Target, the bacterial ribonuclease VapC: MPLFDTDVLIDILRGKAGAKEAVLKYSGMENLISVITYGEILFGMREHEDEKTLMFLNAFKTVGVEKETAEIALDIKRRSKGHSLELYDCLIAAIAIKRNIPLITRNKKHYPDKRVRVITPEY

Starting antibody Fv: VH: EVQLVESGGGLVQPGGSLRLSCAASGFTIDGDGMSWVRQAPGKGLEWVATIDDDDGSTYYLDSVKGRFTISRDSSKNTLYLQMNSLRAEDTAVYYCAPEKNGRLKYWGQGTLVTVSS VL: DIQMTQSPSSLSASVGDRVTITCKASQNINDFLAWYQQKPGKAPKTLIYLARFSETGVPSRFSGSGSGTDFTLTISSLQPEDFATYFCLQSFSYVMTFGQGTKVEIK

Computed backbone of the complex, before any changes:
Amino acid sequence: MPLFDTDVLIDILRGKAGAKEAVLKYSGMENLISVITYGEILFGMREHEDEKTLMFLNAFKTVGVEKETAEIALDIKRRSKGHSLELYDCLIAAIAIKRNIPLITRNKKHYPDKRVRVITPEY
Amino acid sequence: EVQLVESGGGLVQPGGSLRLSCAASGFTIDGDGMSWVRQAPGKGLEWVATIDDDDGSTYYLDSVKGRFTISRDSSKNTLYLQMNSLRAEDTAVYYCAPEKNGRLKYWGQGTLVTVSS
Amino acid sequence: DIQMTQSPSSLSASVGDRVTITCKASQNINDFLAWYQQKPGKAPKTLIYLARFSETGVPSRFSGSGSGTDFTLTISSLQPEDFATYFCLQSFSYVMTFGQGTKVEIK
């Protein structure tokens, strides 16, 4: 039951060579995205892309951010001193830790906390 | 095609020094954590050192700390292992490998280091 | 450091046998465990990574399972080319450790 990050979904949507096969290799019975990823993709799509993009996103279950998620995100930031981590990346990491699921991303450097099980698709 | 070519091994006296090289092609050495692993004749695999892809931090097997230095040259796409104060126990085939998704994905054929009087 | 205890050290098996090899970590490593195959005079070859994912080109008879501290490599139907030495590796720590290896020999 993996959590997919924004970058790998954008690569699929843009038709980057090999991305779809390499990313979806890690699919499980249920494939998750955060509401943050959902929002980032929606804000980045052009109006004529709405139908295609929403059909793609409908293949994923969107999961939200709760108060506990934000508290875990703070702990991640404090444990990762020496890294300049953004709030949204810490929230995505917190979802992965709380649910004990891997995070599928090519932005490994954004997730230095080893409690986050990062898988980097190879394409 | 990914290739890793280790070189710089040879026969050396105890207390001597060698510098191992690992020339990489088919991927950028900076994009992955890079490790050295050794295998003494007839023995198992032993991790030696890693240089991290995030901030360039280095990590070493306790028995080689202070004697061995891992480094990389991005312009040559090459990983190095400087080995000083060599001991008989350092005799092994040395491999380099990139770390991806929790494994050492590609391996070269290794370079033999023999430390003997 | 994290210790990896691999069992058995050696085993004898026949072609077609189901073979299991285990690794036990001295502390929780989540799923940061990989399995390698090595034949004499050759570099190791990755079989399984992150406890359960097959490397490209690895036959489906090889599977991995486990999480936390206890991990298993299974060969469902041993083939002649599978007689080799097998190693586990933890990469949860930046200080990586291998198990001592399991030699699989023909009976």

The site comprised target helix residues K25, Y26 and K108 and nearby loops, including the stretch from P112 to E122. In the starting model, VH formed salt bridges with target K108 and E122, while VL contacted K25, Y26, K114, R117 and I119. Residues are numbered sequentially along each chain. All structures and binding outcomes were computed predictions, which only experiments could confirm. Each variant was compared with the reference, the best design up to that point.

## VL D31E and Y49M

Together, VL D31E and Y49M were strongly disfavored by the calculation. VL D31 had formed a salt bridge with target R117, and the framework residue VL Y49 had hydrogen-bonded to target K25 and Y26. Glutamate lengthens the acidic side chain, and methionine lacks the ring and hydroxyl. No reliable binding arrangement emerged, and either substitution could have been responsible.

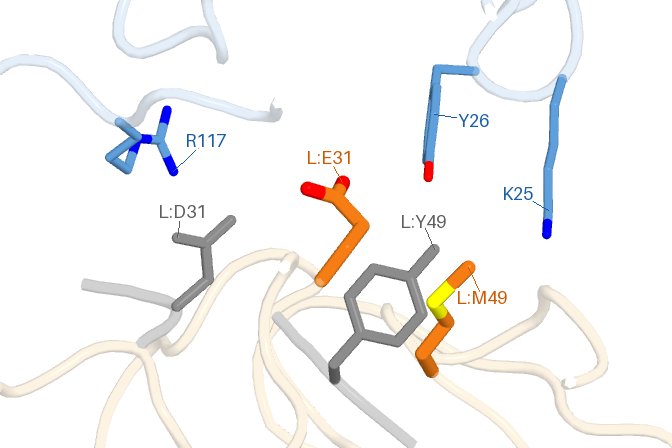
VL D31E and Y49M near target K25, Y26 and R117, with old side chains gray, new ones orange and target residues blue. The close-ups each come from a single predicted structure, whose polar contacts are dashed; some don't hold up in repeat predictions, and the text doesn't count them.

## VH E99L and VL L50M

Predicted binding was essentially unchanged by VH E99L with VL L50M. In CDR-H3, E99 had only grazed target K108, and leucine made no lasting contact. In CDR-L2, methionine lay loosely against target R117 and I119, where leucine had packed against I119. New packing between VL N30 and target R117 may have compensated. Neither substitution was kept.

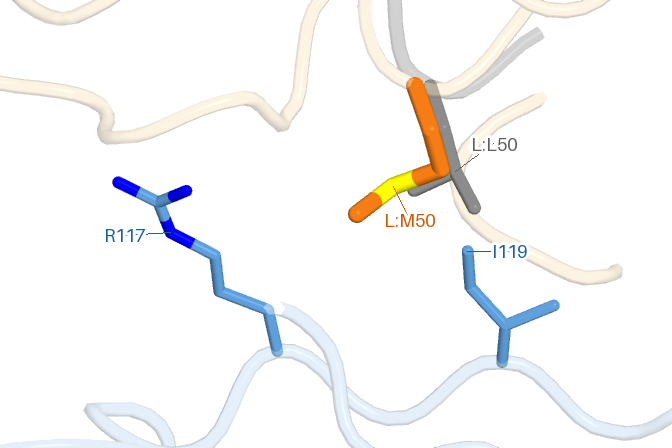
VL L50M beside target R117 and I119.

## VL F53I

VL F53I gave a better predicted binder and became the reference. This CDR-L2 phenylalanine had rested on target Y26 and I119; the smaller isoleucine met K25 and Y26, and the Fv shifted. Salt bridges appeared from VH D55 to target K114 and from VH K100 to target E122, and VL N30 hydrogen-bonded to the target N100 backbone. The VH R103 salt bridge and both VL Y49 hydrogen bonds were lost. The gain probably reflected this repositioning as well as local packing.

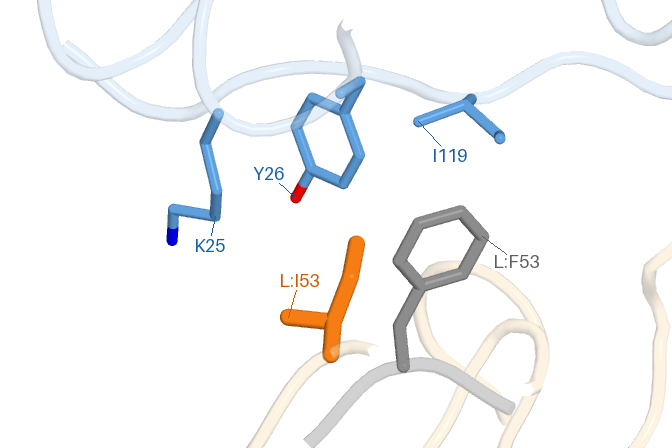
VL F53I with target K25, Y26 and I119.

## VH N101T

With VH N101T, predicted binding was much weaker. In the reference, this CDR-H3 asparagine hydrogen-bonded to target Y26 and the T120 backbone while packing against I119. The variant could not be placed with confidence, perhaps because the shorter, branched threonine could not reach both polar partners.

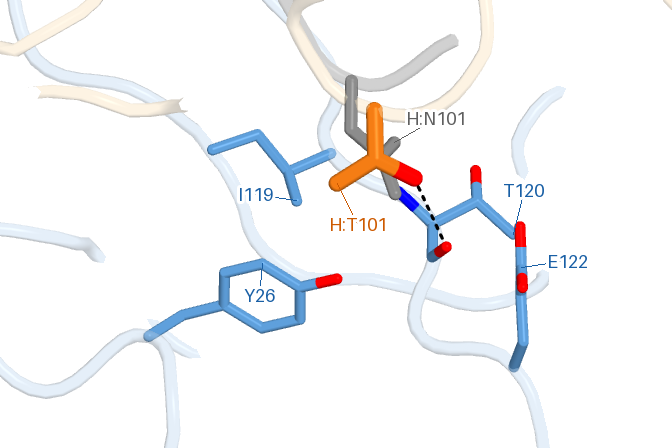
VH N101T near target Y26, I119, T120 and E122.

## VL Y49L and L50I

The combination of VL Y49L and L50I was a far poorer predicted binder, with no dependable model of the complex. In the reference, VL Y49 only skimmed target K25 and Y26, whereas VL L50 packed against Y26 and I119. Branching nearer the backbone may have spoiled that fit, or the tyrosine may have supported the neighboring loop; the effects could not be separated.

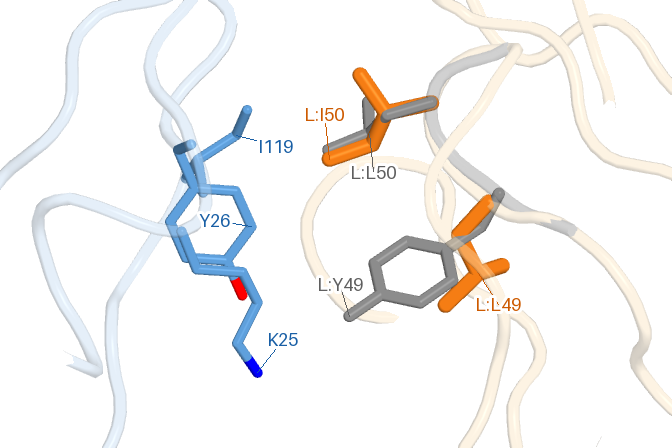
VL Y49L and L50I, laid onto the earlier design's pose, with target K25, Y26 and I119.

## VH D52E

The calculation was indifferent to VH D52E, which was not retained. The longer CDR-H2 side chain gave up its salt bridge with target K114, but VH D54 formed one instead. The acidic loop apparently had more than one way to engage this lysine.

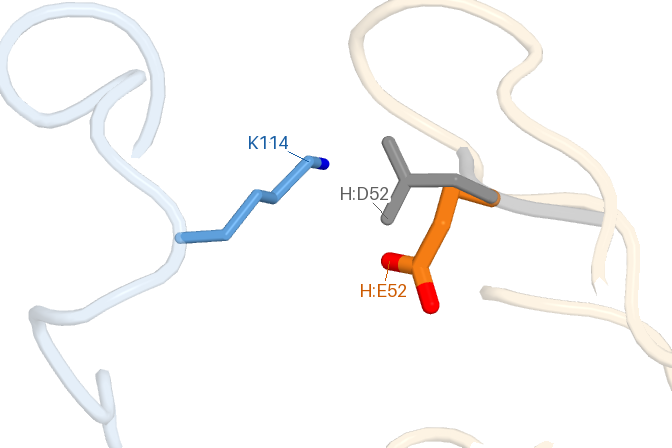
VH D52E beside target K114.

## VL F92Y

Predicted binding was stronger with VL F92Y, and it was carried forward. The CDR-L3 phenylalanine had packed against target N100. Tyrosine hydrogen-bonded to that residue and preserved the bond from its own backbone to target R117. The added hydroxyl plausibly suited the polar asparagine better than a bare ring.

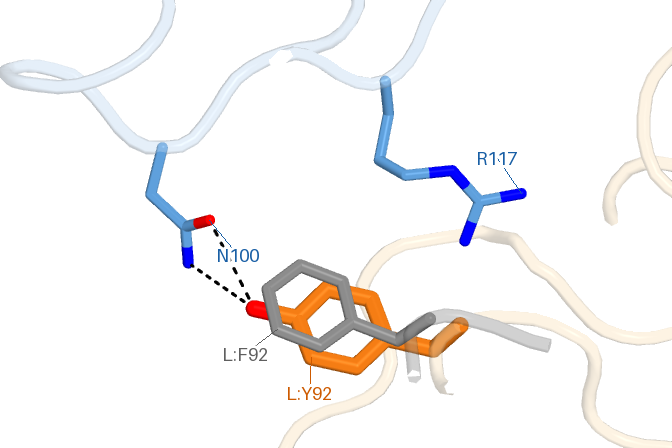
VL F92Y with target N100 and R117.

## VH G31D

VH G31D made no appreciable difference to predicted binding and was set aside. The CDR-H1 glycine had no regular target contact, and aspartate only brushed target K108, probably too peripherally for the opposite charges to help.

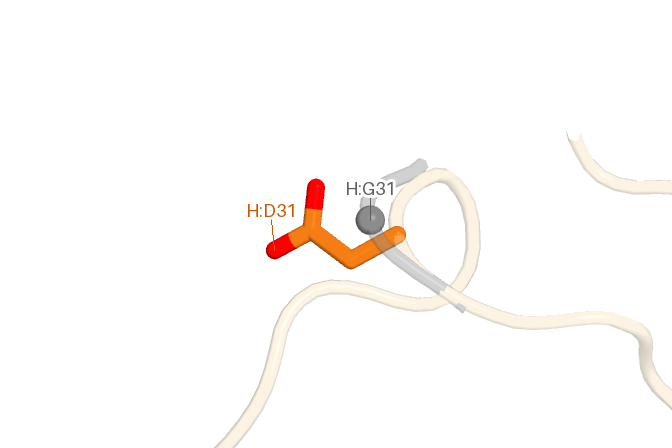
VH G31D, with no target residue close enough to be drawn.

## VH N101D

The calculation heavily disfavored VH N101D, and no trustworthy pose was found. Aspartate matches asparagine in size but is negatively charged and cannot donate a side-chain hydrogen bond. Taken with the threonine variant, this suggested that the contacts with target Y26, I119 and T120 depended on both the shape and the chemistry of the amide.

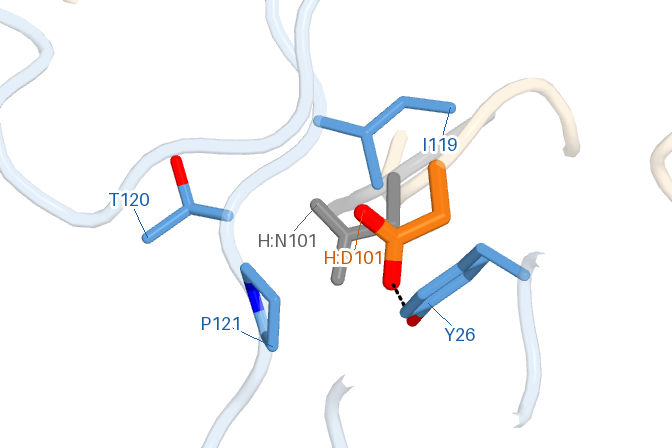
VH N101D near target Y26, I119, T120 and P121.

## VH D54I

VH D54I was favored by the calculation and joined the reference. The CDR-H2 aspartate had packed against target P112; isoleucine covered both P112 and K114, and VH S57 gained a hydrogen bond to K114. A nonpolar side chain likely suited the proline ring and the hydrocarbon part of the lysine, whose charge other loop residues could satisfy.

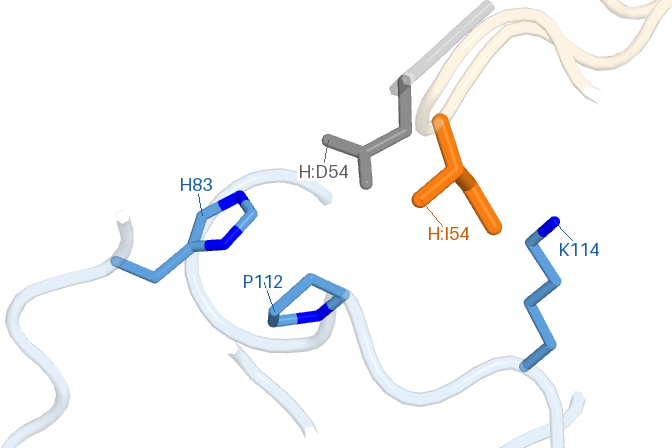
VH D54I with target H83, P112 and K114.

## VL F32W

Predicted binding stayed about level with VL F32W. In CDR-L1, the larger ring kept the packing against target R117 and also reached I119. This extra contact brought no evident benefit, and the reference was unchanged.

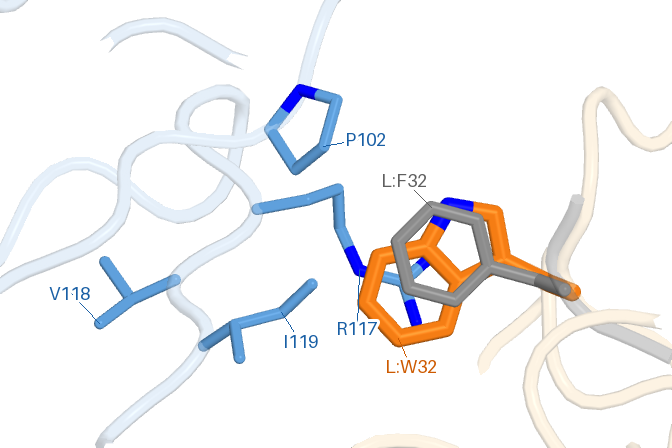
VL F32W with target P102, R117, V118 and I119.

## VH I54L and K105L

Pairing VH I54L with K105L made predicted binding much weaker. Leucine at VH 54 exchanged the packing on target P112 and K114 for glancing contacts with K108, K109, Y111 and P112. In CDR-H3, leucine at VH 105 removed the salt bridge to target E122 and made no stable contact. Both losses may have contributed.

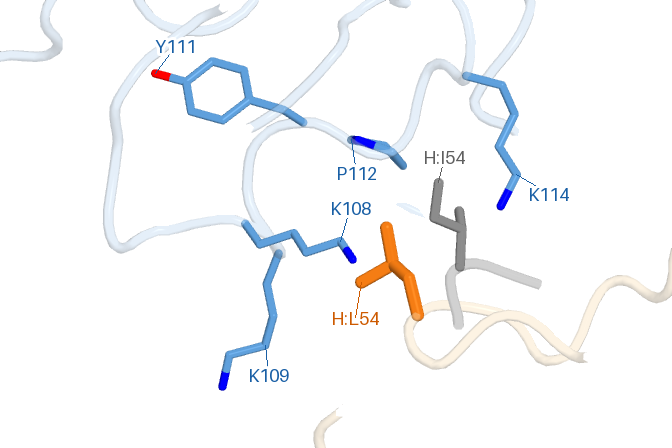
VH I54L near target K108, K109, Y111, P112 and K114.

## VL S91A

VL S91A was a poorer predicted binder. The CDR-L3 serine showed no persistent target contact in this comparison, whereas the alanine backbone hydrogen-bonded to target R117. The contacts therefore did not explain the decline.

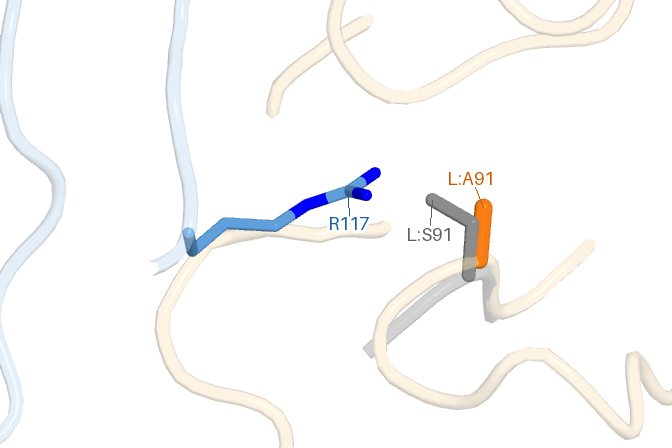
VL S91A beside target R117.

## VH S57D and VL F32W

The calculation favored VH S57D combined with VL F32W, and both were adopted. In CDR-H2, aspartate replaced the serine's hydrogen bond to target K114 with a salt bridge. Tryptophan again spanned target R117 and I119, while VH K100 lost its salt bridge to target E122. Because VL F32W alone had been neutral on the same reference, the gain probably came from the aspartate, alone or in concert with the tryptophan.

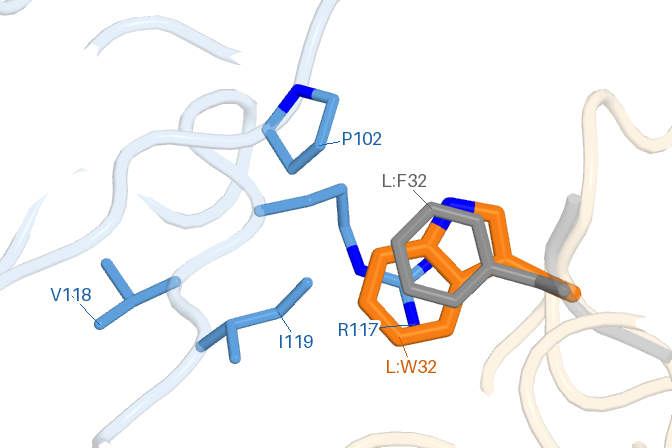
VL F32W with target P102, R117, V118 and I119.

## VL N30R and S91D

VL N30R with S91D weakened predicted binding and was not kept. The CDR-L1 arginine packed against target N100, replacing asparagine's hydrogen bond. Aspartate retained the backbone bond that VL S91 made to target R117 in this reference and added a salt bridge, but VL I53 lost its packing on target K25. The new charge pair may not have offset these losses, although neither substitution was tested alone.

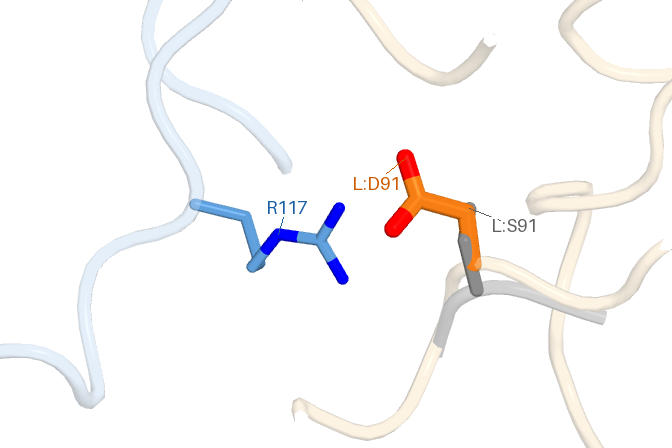
VL S91D beside target R117.

## The resulting design

The best design carried VH D54I and S57D with VL F32W, F53I and F92Y. It was a far better predicted binder than the starting Fv, with a confidently modelled interface.

Final sequence: VH: EVQLVESGGGLVQPGGSLRLSCAASGFTIDGDGMSWVRQAPGKGLEWVATIDDIDGDTYYLDSVKGRFTISRDSSKNTLYLQMNSLRAEDTAVYYCAPEKNGRLKYWGQGTLVTVSS VL: DIQMTQSPSSLSASVGDRVTITCKASQNINDWLAWYQQKPGKAPKTLIYLARISETGVPSRFSGSGSGTDFTLTISSLQPEDFATYFCLQSYSYVMTFGQGTKVEIK

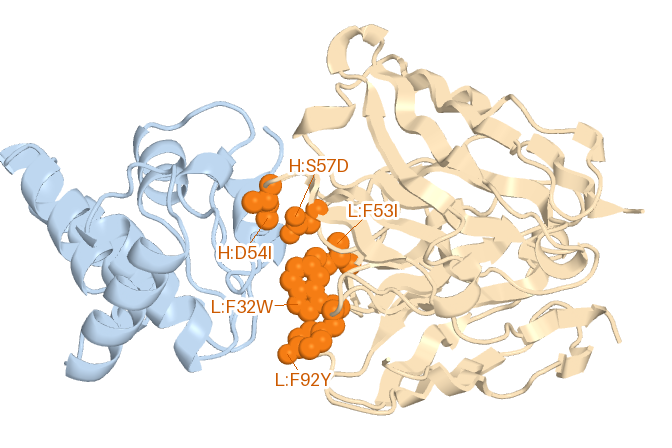
The final complex, with the target pale blue, the binder pale orange and side chains that differ from the start as orange spheres.

The predictions favored an acidic CDR-H2, with VH D52, D55 and D57 around target K114 and VH D53 opposite K108, alongside a nonpolar isoleucine at VH 54 against target P112. They favored the asparagine amide at VH 101 for target Y26 and T120, and the preferred design kept VH K105 opposite target E122.

In VL, the modelled interface relied on aliphatic L50 and I53 against target K25, Y26 and I119, and on either aromatic tested at position 32 against target R117. Tyrosine was preferred at VL 92, although its hydrogen bond to target N100 did not persist in the final model, where VL N30 engaged that residue.

The predictions argued against threonine or aspartate at VH 101 and alanine at VL 91. They also counseled caution in replacing VL Y49 or VH K105, although these were changed only in pairs. Added acidic residues were not favored everywhere: the one accompanying a predicted gain sat where it could pair directly with target K114.